Side-chain changes in a minibinder against a Eubacteriales CRISPR-associated protein

The surface this binder covered on its target, a CRISPR-associated protein from Eubacteriales, consisted of one face of a helix and a neighbouring strand that ran into a proline-containing loop. The helix offered aliphatic and small polar side chains between glutamates and lysines, while the strand and loop offered rings and exposed backbone. The binder was a helical miniprotein of 89 residues.

Target sequence: MNFINLSNHPSSGWGEEQKQAAKQWGTIIDYPFPEVNAQSSTQNIKELAETIVISVLKKNPSAIMCQGEMTLTYQLVKLFKEKGLTVLAACSERKISETILPDGTYQKKAVFQFVKFREY

Starting binder sequence: SLEAKFLEGFSKLLAVAKAAGEKMKTASPEEREALEQKLVKMAEGLVEKYPEAVKNMSWKTKNKLLRRIAKIDGSDALLFAVNKLFKSQ

Backbone model:
């Protein structure tokens, strides 16, 4: 059984905590999120989603992380859940660290850390 | 029509893809890659031969063709390539 990374963020770029969380479901397989033409109708997006589901199911998924263009994502999540599959999004938190420099000025930076996968 | 000629070529591509998918079941990694590249080059050549047919083709028709590819075993490389070719028009 496999964890399908259906997104445009290859797993090679994930932090170790995210990789280990995904491996609880199985071997990670990257699956690029399809390009969506802005001119496509709602029905075209539904039909594209059906095609992508056929392709993804051949990879024996136990769970699918699905993140991309919002309207195709919705249709994909709906179809995968109808088939009884676990569909997830990666949840991260933004942390601000603040440092007072020797000259009395402030420095702030944002750090994003993976927290968990959450079900759709 | 140009669309009809494209679709005739596409049907031949699907037949080759089905045969390649069967060969991939017993192929080495090198043989699999060669079969995949052959299919991708055939798809590129077909689109290059009939660019106006592809530009004018409805997305309903394009999606039907993509679905026919998706049903073929071993078709991932072809599916990704054809989707990209259809989006670039």
């Amino acid at each position: 059984m496999n964890f399908i990374n259906l997104s445009n963020h290859p797993s090679s770029g994930w932090g170790e905590e995210q990789k280990q969380a995904a491996k609880q479901w199985g071997t990670i397989i990257d699956y690029p999120f399809p390009e969506v033409n802005a001119q496509s109708s709602t029905q075209n997006i539904k039909e594209l989603a059906e095609t992508i589901v056929i392709s993804v199911l051949k990879k024996n998924p136990s769970a699918i992380m699905c993140q991309g263009e919002m309207t195709l994502t919705y249709q994909l999540v709906k179809l995968f859940k109808e088939k009884g599959l676990t569909v997830l999004a990666a949840c991260s938190e933004r942390k601000i660290s603040e440092t007072i420099l020797p000259d009395g000025t402030y420095q702030k930076k944002a750090v994003f850390q993976f927290v968990k996968f959450r079900e759709y | 029509s140009l669309e009809a000629k494209f679709l005739e070529g596409f049907s031949k591509l699907l037949a080759v893809a089905k045969a390649a998918g069967e060969k991939m079941k017993t192929a080495s990694p090198e043989e699999r890659e060669a079969l995949e590249q052959k299919l991708v080059k055939m798809a590129e050549g077909l689109v290059e031969k009939y660019p106006e047919a592809v530009k004018n083709m409805s997305w309903k028709t394009k999606n039907k063709l993509l679905r026919r590819i998706a049903k073929i075993d071993g078709s991932d490389a072809l599916l990704f390539a054809v989707n990209k070719l259809f989006k670039s028009q």

All structures were predicted, and every effect on binding was computed from them rather than measured. Each round mutated the binder that was then the running best, initially the starting design.

In round 1, under the L79F variant, interaction with the target was predicted to be strongly disfavoured. Binder L79, on helix 5, had only grazed target Y31, T51 and S55, and with phenylalanine the binder could not be placed reliably. A rigid ring may have been too bulky for the space between the target's strand and helix.

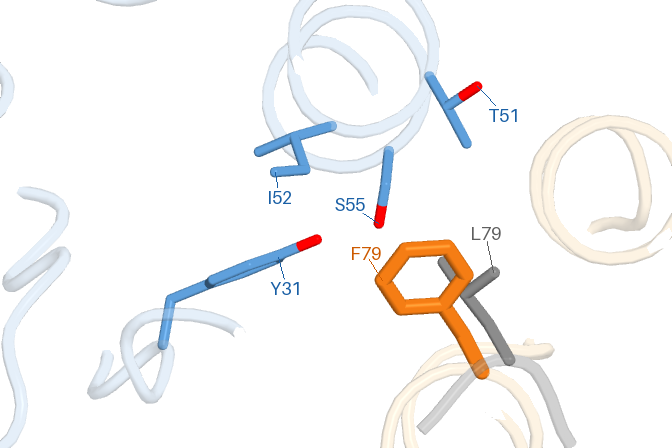
L79F, with the old side chain in gray, the new one in orange, and target Y31, T51, I52 and S55 in blue. These views use one predicted model apiece and draw its polar contacts as dashes; a bond that most other predictions lack is treated as absent in the text.

According to the prediction for round 2, F80W made the binder far worse at holding the target. Binder F80 had rested against target Y31 and P32, both natural partners for an aromatic ring. Tryptophan gave no dependable complex, possibly because its fused rings had an unsuitable shape for that surface.

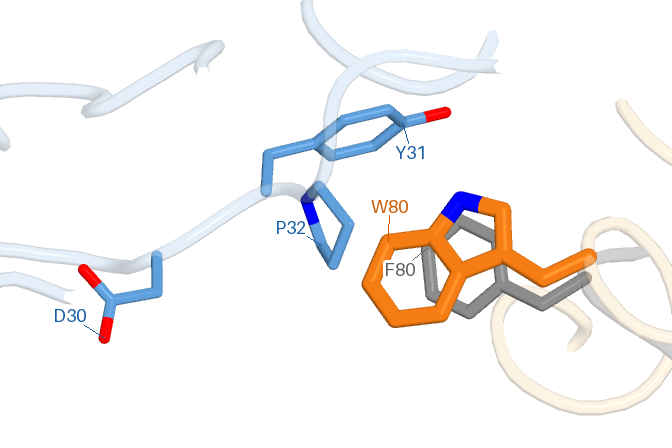
F80W beside target D30, Y31 and P32.

In round 3, K71D with D76W was expected to render the binder far less potent than the running best. Binder K71 had leaned on target I54, and binder D76 had formed a salt bridge with target K59. The variant's placement was uncertain. It lacked both the lysine's long hydrocarbon stem and the charge at 76, and either loss could have mattered.

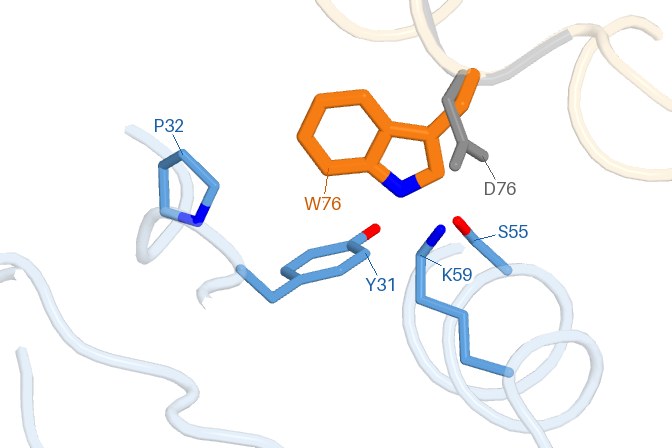
D76W laid onto the earlier design's pose, near target Y31, P32, S55 and K59.

With R67L and A70Q in round 4, the modelled interaction was heavily disfavoured. On helix 4, binder R67 had lain against target E50 and T51, pairing its charge with E50. Binder A70 had touched target I54 and hydrogen-bonded through its backbone to target K58. No convincing arrangement remained, perhaps from the missing charge or from crowding by glutamine.

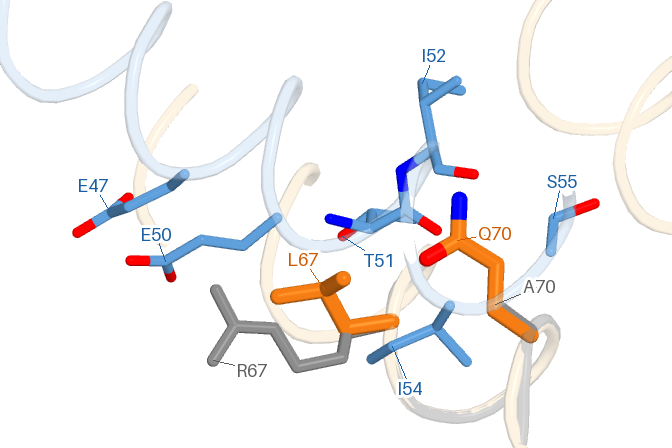
R67L and A70Q overlaid on the earlier pose, with target E50, T51, I54 and their neighbours.

Round 5 combined R67V and I72L, which by the prediction left the binder much worse at holding the target. Valine could not replace the arginine's salt bridge to target E50. Binder I72, in a loop, had bonded to target K58 through its backbone, which leucine could in principle also do. With no trustworthy complex, this round alone could not separate the two mutations.

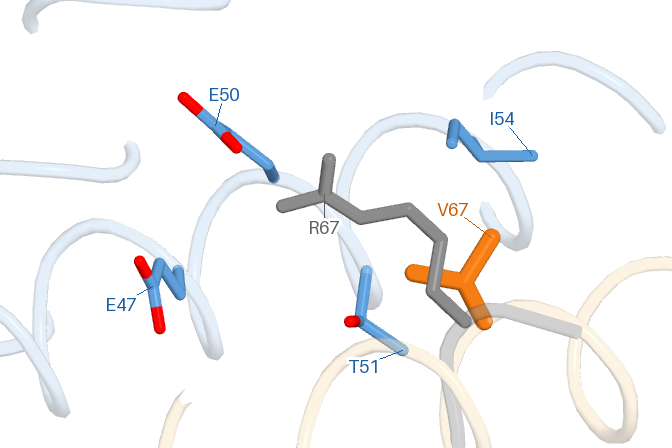
R67V facing target E47, E50, T51 and I54.

D76L and L79F, in round 6, were computed to make the binder far less potent than the running best. Leucine removed the charge that had paired with target K59, and no clear binding geometry emerged. Since L79F had already fared badly alone, the result said little about D76L itself.

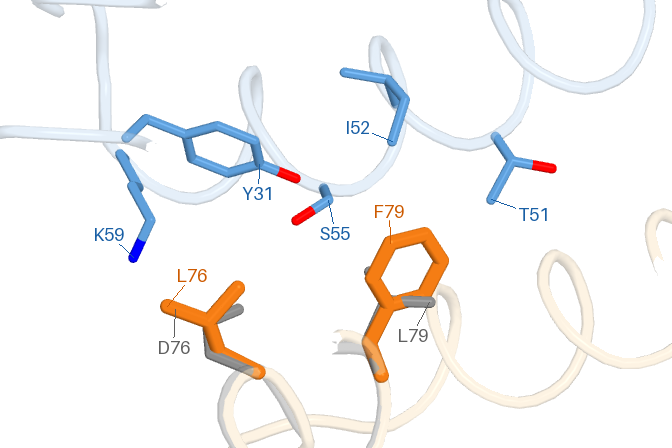
D76L and L79F on the earlier pose, among target Y31, T51, I52, S55 and K59.

Under the K71W and L79D variant of round 7, predicted binding was strongly disfavoured. A bulky ring replaced the flexible lysine beside target I54, and a carboxylate replaced the leucine near target Y31, T51 and S55. Crowding or a partly buried charge could each have been costly, but the complex was too uncertain to tell.

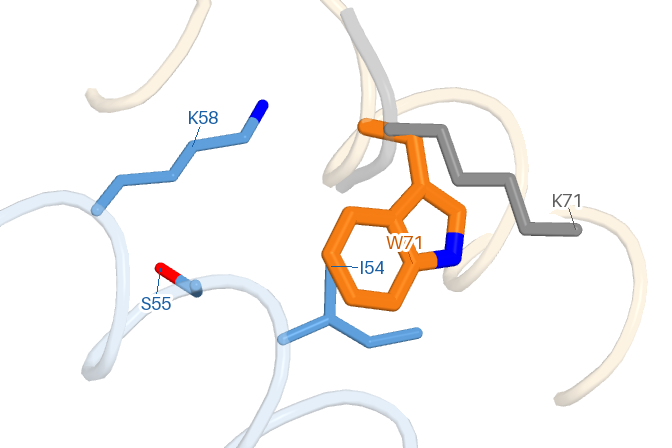
K71W superimposed on the earlier pose, next to target I54, S55 and K58.

In round 8, the prediction was that R67P made the binder far worse at holding the target. Proline could not supply the salt bridge to target E50, and the binder found no settled position. Lacking a backbone amide hydrogen, proline may also have distorted helix 4.

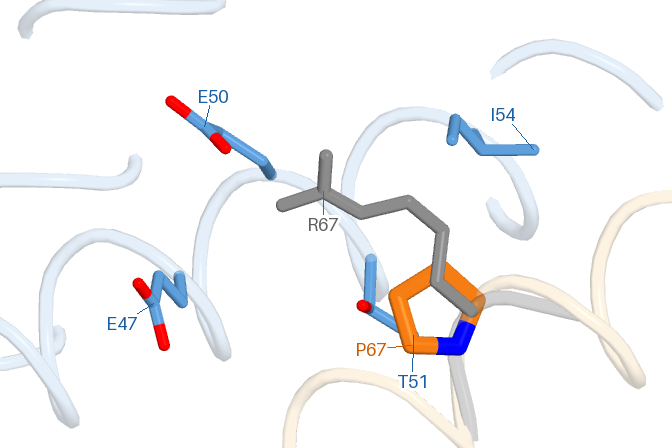
R67P on the earlier pose, opposite target E47, E50, T51 and I54.

W59L, in round 9, was expected to leave the binder much less potent than the running best. Binder W59, on helix 4, had lain against target N37 in the loop and N44 in the helix. Leucine yielded no reliable complex, which suggested that hydrophobicity alone could not replace the reach and flat face of the indole.

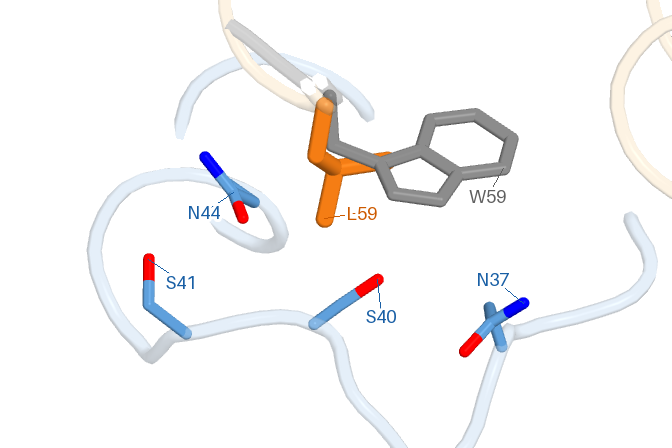
W59L laid onto the earlier pose, with target N37, S40, S41 and N44.

With L66I and F80G in round 10, interaction was computed to be sharply disfavoured. Binder L66 had made only glancing contact with target L48 and T51. Isoleucine moved its branch next to the backbone, while glycine removed the ring that had met target Y31 and P32. Both replacements suit helices less well, and either might explain why the binder could not be placed.

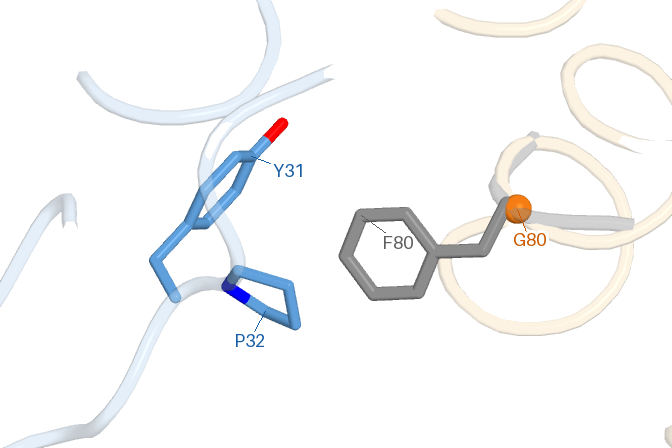
F80G overlaid on the earlier pose, beside target Y31 and P32.

According to the prediction for round 11, L66E left the binder far worse at holding the target. No dependable structure showed why, but the leucine's light contact with target L48 and T51 may have understated its role. A carboxylate beside L48 would probably shed water without gaining a charged partner.

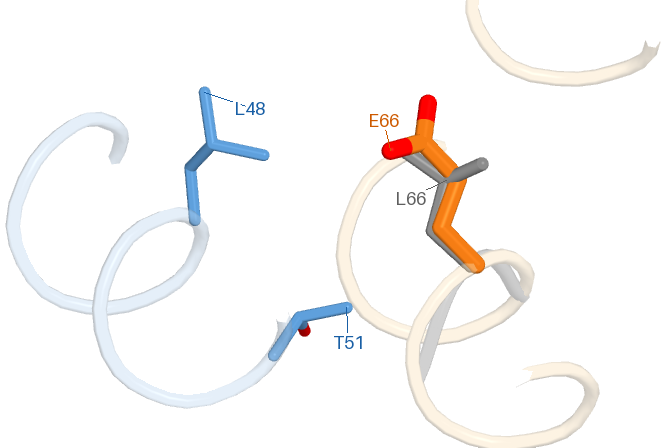
L66E on the earlier pose, near target L48 and T51.

In round 12, R67V alone was predicted to render the binder far less potent than the running best. Short, neutral valine could not reproduce the arginine's contacts with target E50 and T51, and the placement became uncertain. This mutation was therefore sufficient to account for the result of round 5.

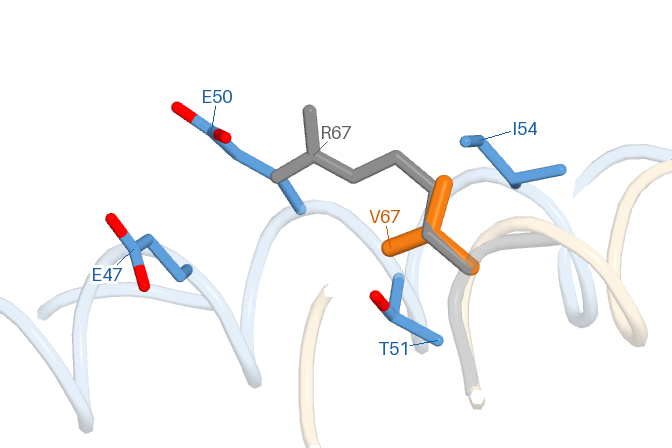
R67V superimposed on the earlier pose, with target E47, E50, T51 and I54.

Under the W59T variant in round 13, the modelled interaction was strongly disfavoured. A small polar residue might seem a reasonable partner for target N37 and N44, yet no credible complex formed. Together with W59L, this pointed to a need for the tryptophan's broad surface. The starting design was still the running best.

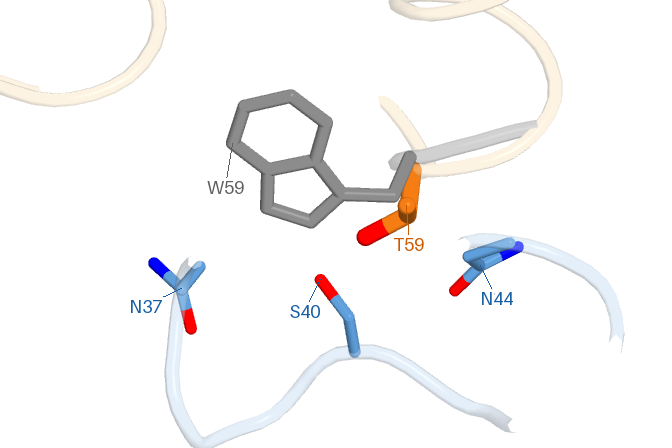
W59T on the earlier pose, beside target N37, S40 and N44.

In round 14, I72L alone made the binder better at holding the target, according to the prediction. Leucine kept the same backbone hydrogen bond to target K58, so its own contacts did not explain the gain. Elsewhere, binder N83 gained a hydrogen bond to the backbone of target E35, and binder K87 traded its bond to that backbone for a salt bridge with E35. Binder R67 lost its close packing with target E50, and binder D73 lost its salt bridge to target K58. The altered loop may have let the flanking helices settle differently. I72L was carried forward.

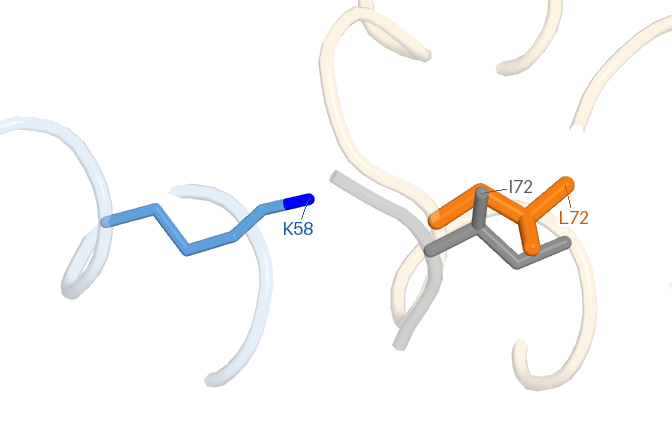
I72L next to target K58.

N83K, in round 15, was expected to make the binder far less potent than the new running best. The asparagine had hydrogen-bonded to the backbone of target E35, whereas the lysine variant had no well-defined placement. A longer, charged side chain probably fitted poorly where a compact amide had reached the main chain.

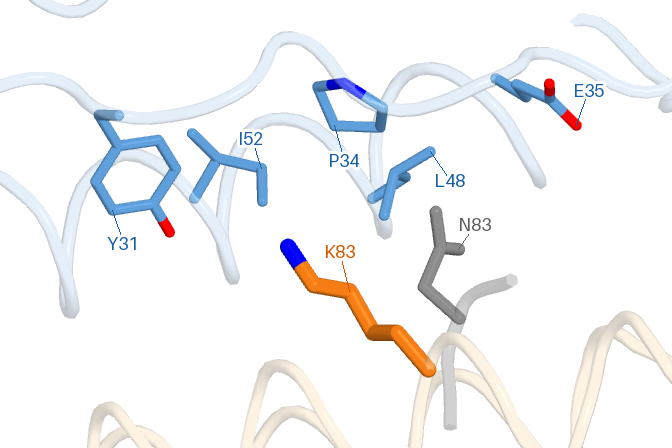
N83K among target Y31, P34, E35, L48 and I52.

With L66V in round 16, interaction was predicted to be heavily disfavoured. Valine kept the position near target L48 and T51 hydrophobic, but the complex was unreliable, as it had been with glutamate. Leucine's length, shape or helix preference therefore seemed to matter, possibly for the binder's own fold.

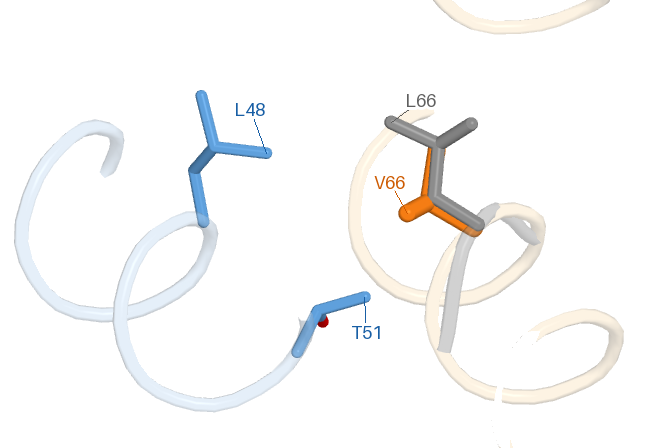
L66V laid onto the earlier pose, facing target L48 and T51.

By the prediction for round 17, N63L made the binder about as good at holding the target as before. Binder N63 had hydrogen-bonded to the backbone of target N44 and touched target E47. Leucine instead nestled against target N44 and L48, while binder W59 lost contact with N44. The new packing apparently offset the losses, and the mutation was not kept.

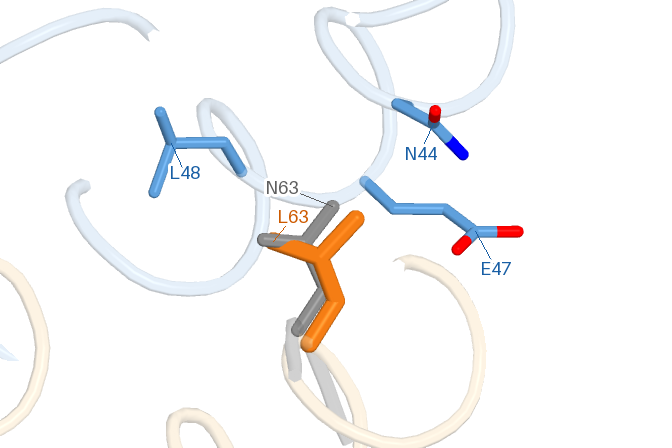
N63L with target N44, E47 and L48.

In round 18, N63S and K87N together were computed to render the binder more potent than the running best. Serine gave up the bond to the backbone of target N44 but stayed against target E47 and hydrogen-bonded to it. Binder K87 had lain along target E35, V36 and N37, with a salt bridge to E35. Asparagine instead settled against N37, with hydrogen bonds involving its own backbone and that of N37. Short polar residues appeared to suit these sites, although neither mutation could be credited separately. Both joined I72L in the running best.

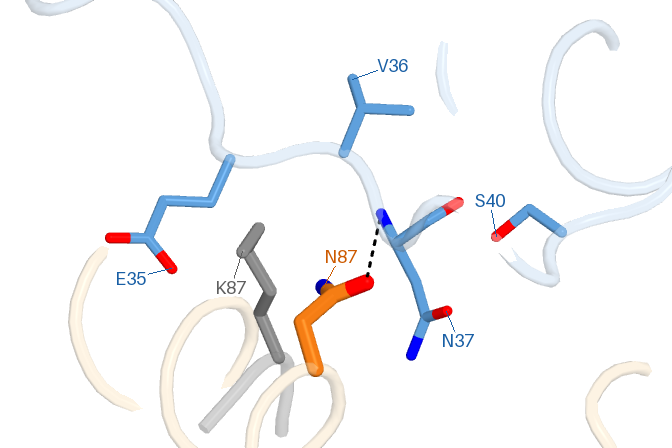
K87N alongside target E35, V36, N37 and S40.

Under the F80Y variant in round 19, interaction with the target was predicted to be strongly favoured. The ring's contacts moved from target Y31 and P32 to P32 and P34. Binder R67 gained a hydrogen bond to target T51, binder A70 came against T51, and binder D73 recovered its salt bridge with target K58. The backbone bonds from binder A70 and L72 to K58 disappeared, as did a hydrogen bond from binder D76 to target S55. Tyrosine stacks well against proline and, unlike tryptophan, retains phenylalanine's single ring, which may have allowed a better seating of the whole interface. F80Y was kept.

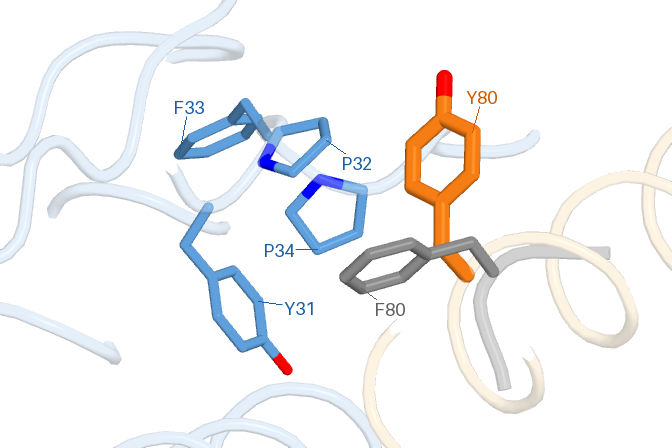
F80Y beside target Y31, P32, F33 and P34.

The best design overall carried N63S, I72L, F80Y and K87N. Its interface was modelled with confidence, and its predicted binding was far better than that of the start.

Final binder sequence: SLEAKFLEGFSKLLAVAKAAGEKMKTASPEEREALEQKLVKMAEGLVEKYPEAVKNMSWKTKSKLLRRIAKLDGSDALLYAVNKLFNSQ

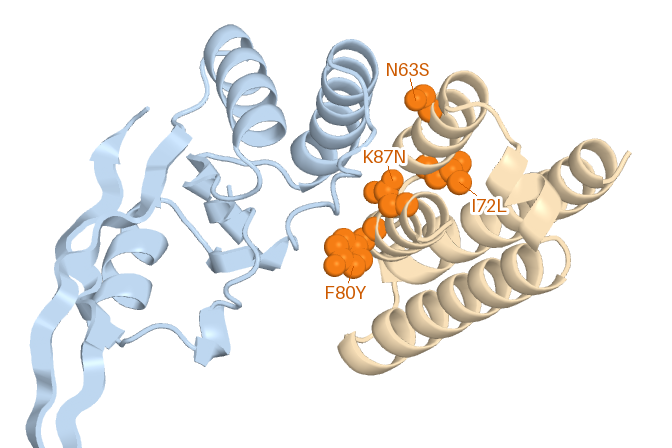
The whole final complex, with the target in pale blue, the binder in pale orange, and side chains that differ from the start as orange spheres.

Along the target helix, the predictions favoured complementary charges around close packing: binder R67 with target E50, binder D73 with target K58, and binder D76 with target K59, with the small binder A70 against target T51 and I54. Of these, only R67 was tested in isolation. They also favoured a broad aromatic at binder position 59, spanning target N37 and N44, and leucines at binder positions 66, 72 and 79. Position 63 was more tolerant, accepting leucine or a serine bonded to target E47.

Along the target's strand and loop, the predictions favoured tyrosine at binder position 80 against the prolines, and compact amides at 83 and 87 near the backbone of target E35, although N87 was only tested together with S63. The changes they argued against were smaller side chains at 59, short neutral ones at 67, tryptophan at 80, lysine at 83, valine or glutamate at 66, and phenylalanine at 79, however lightly those last two positions seemed to touch the target.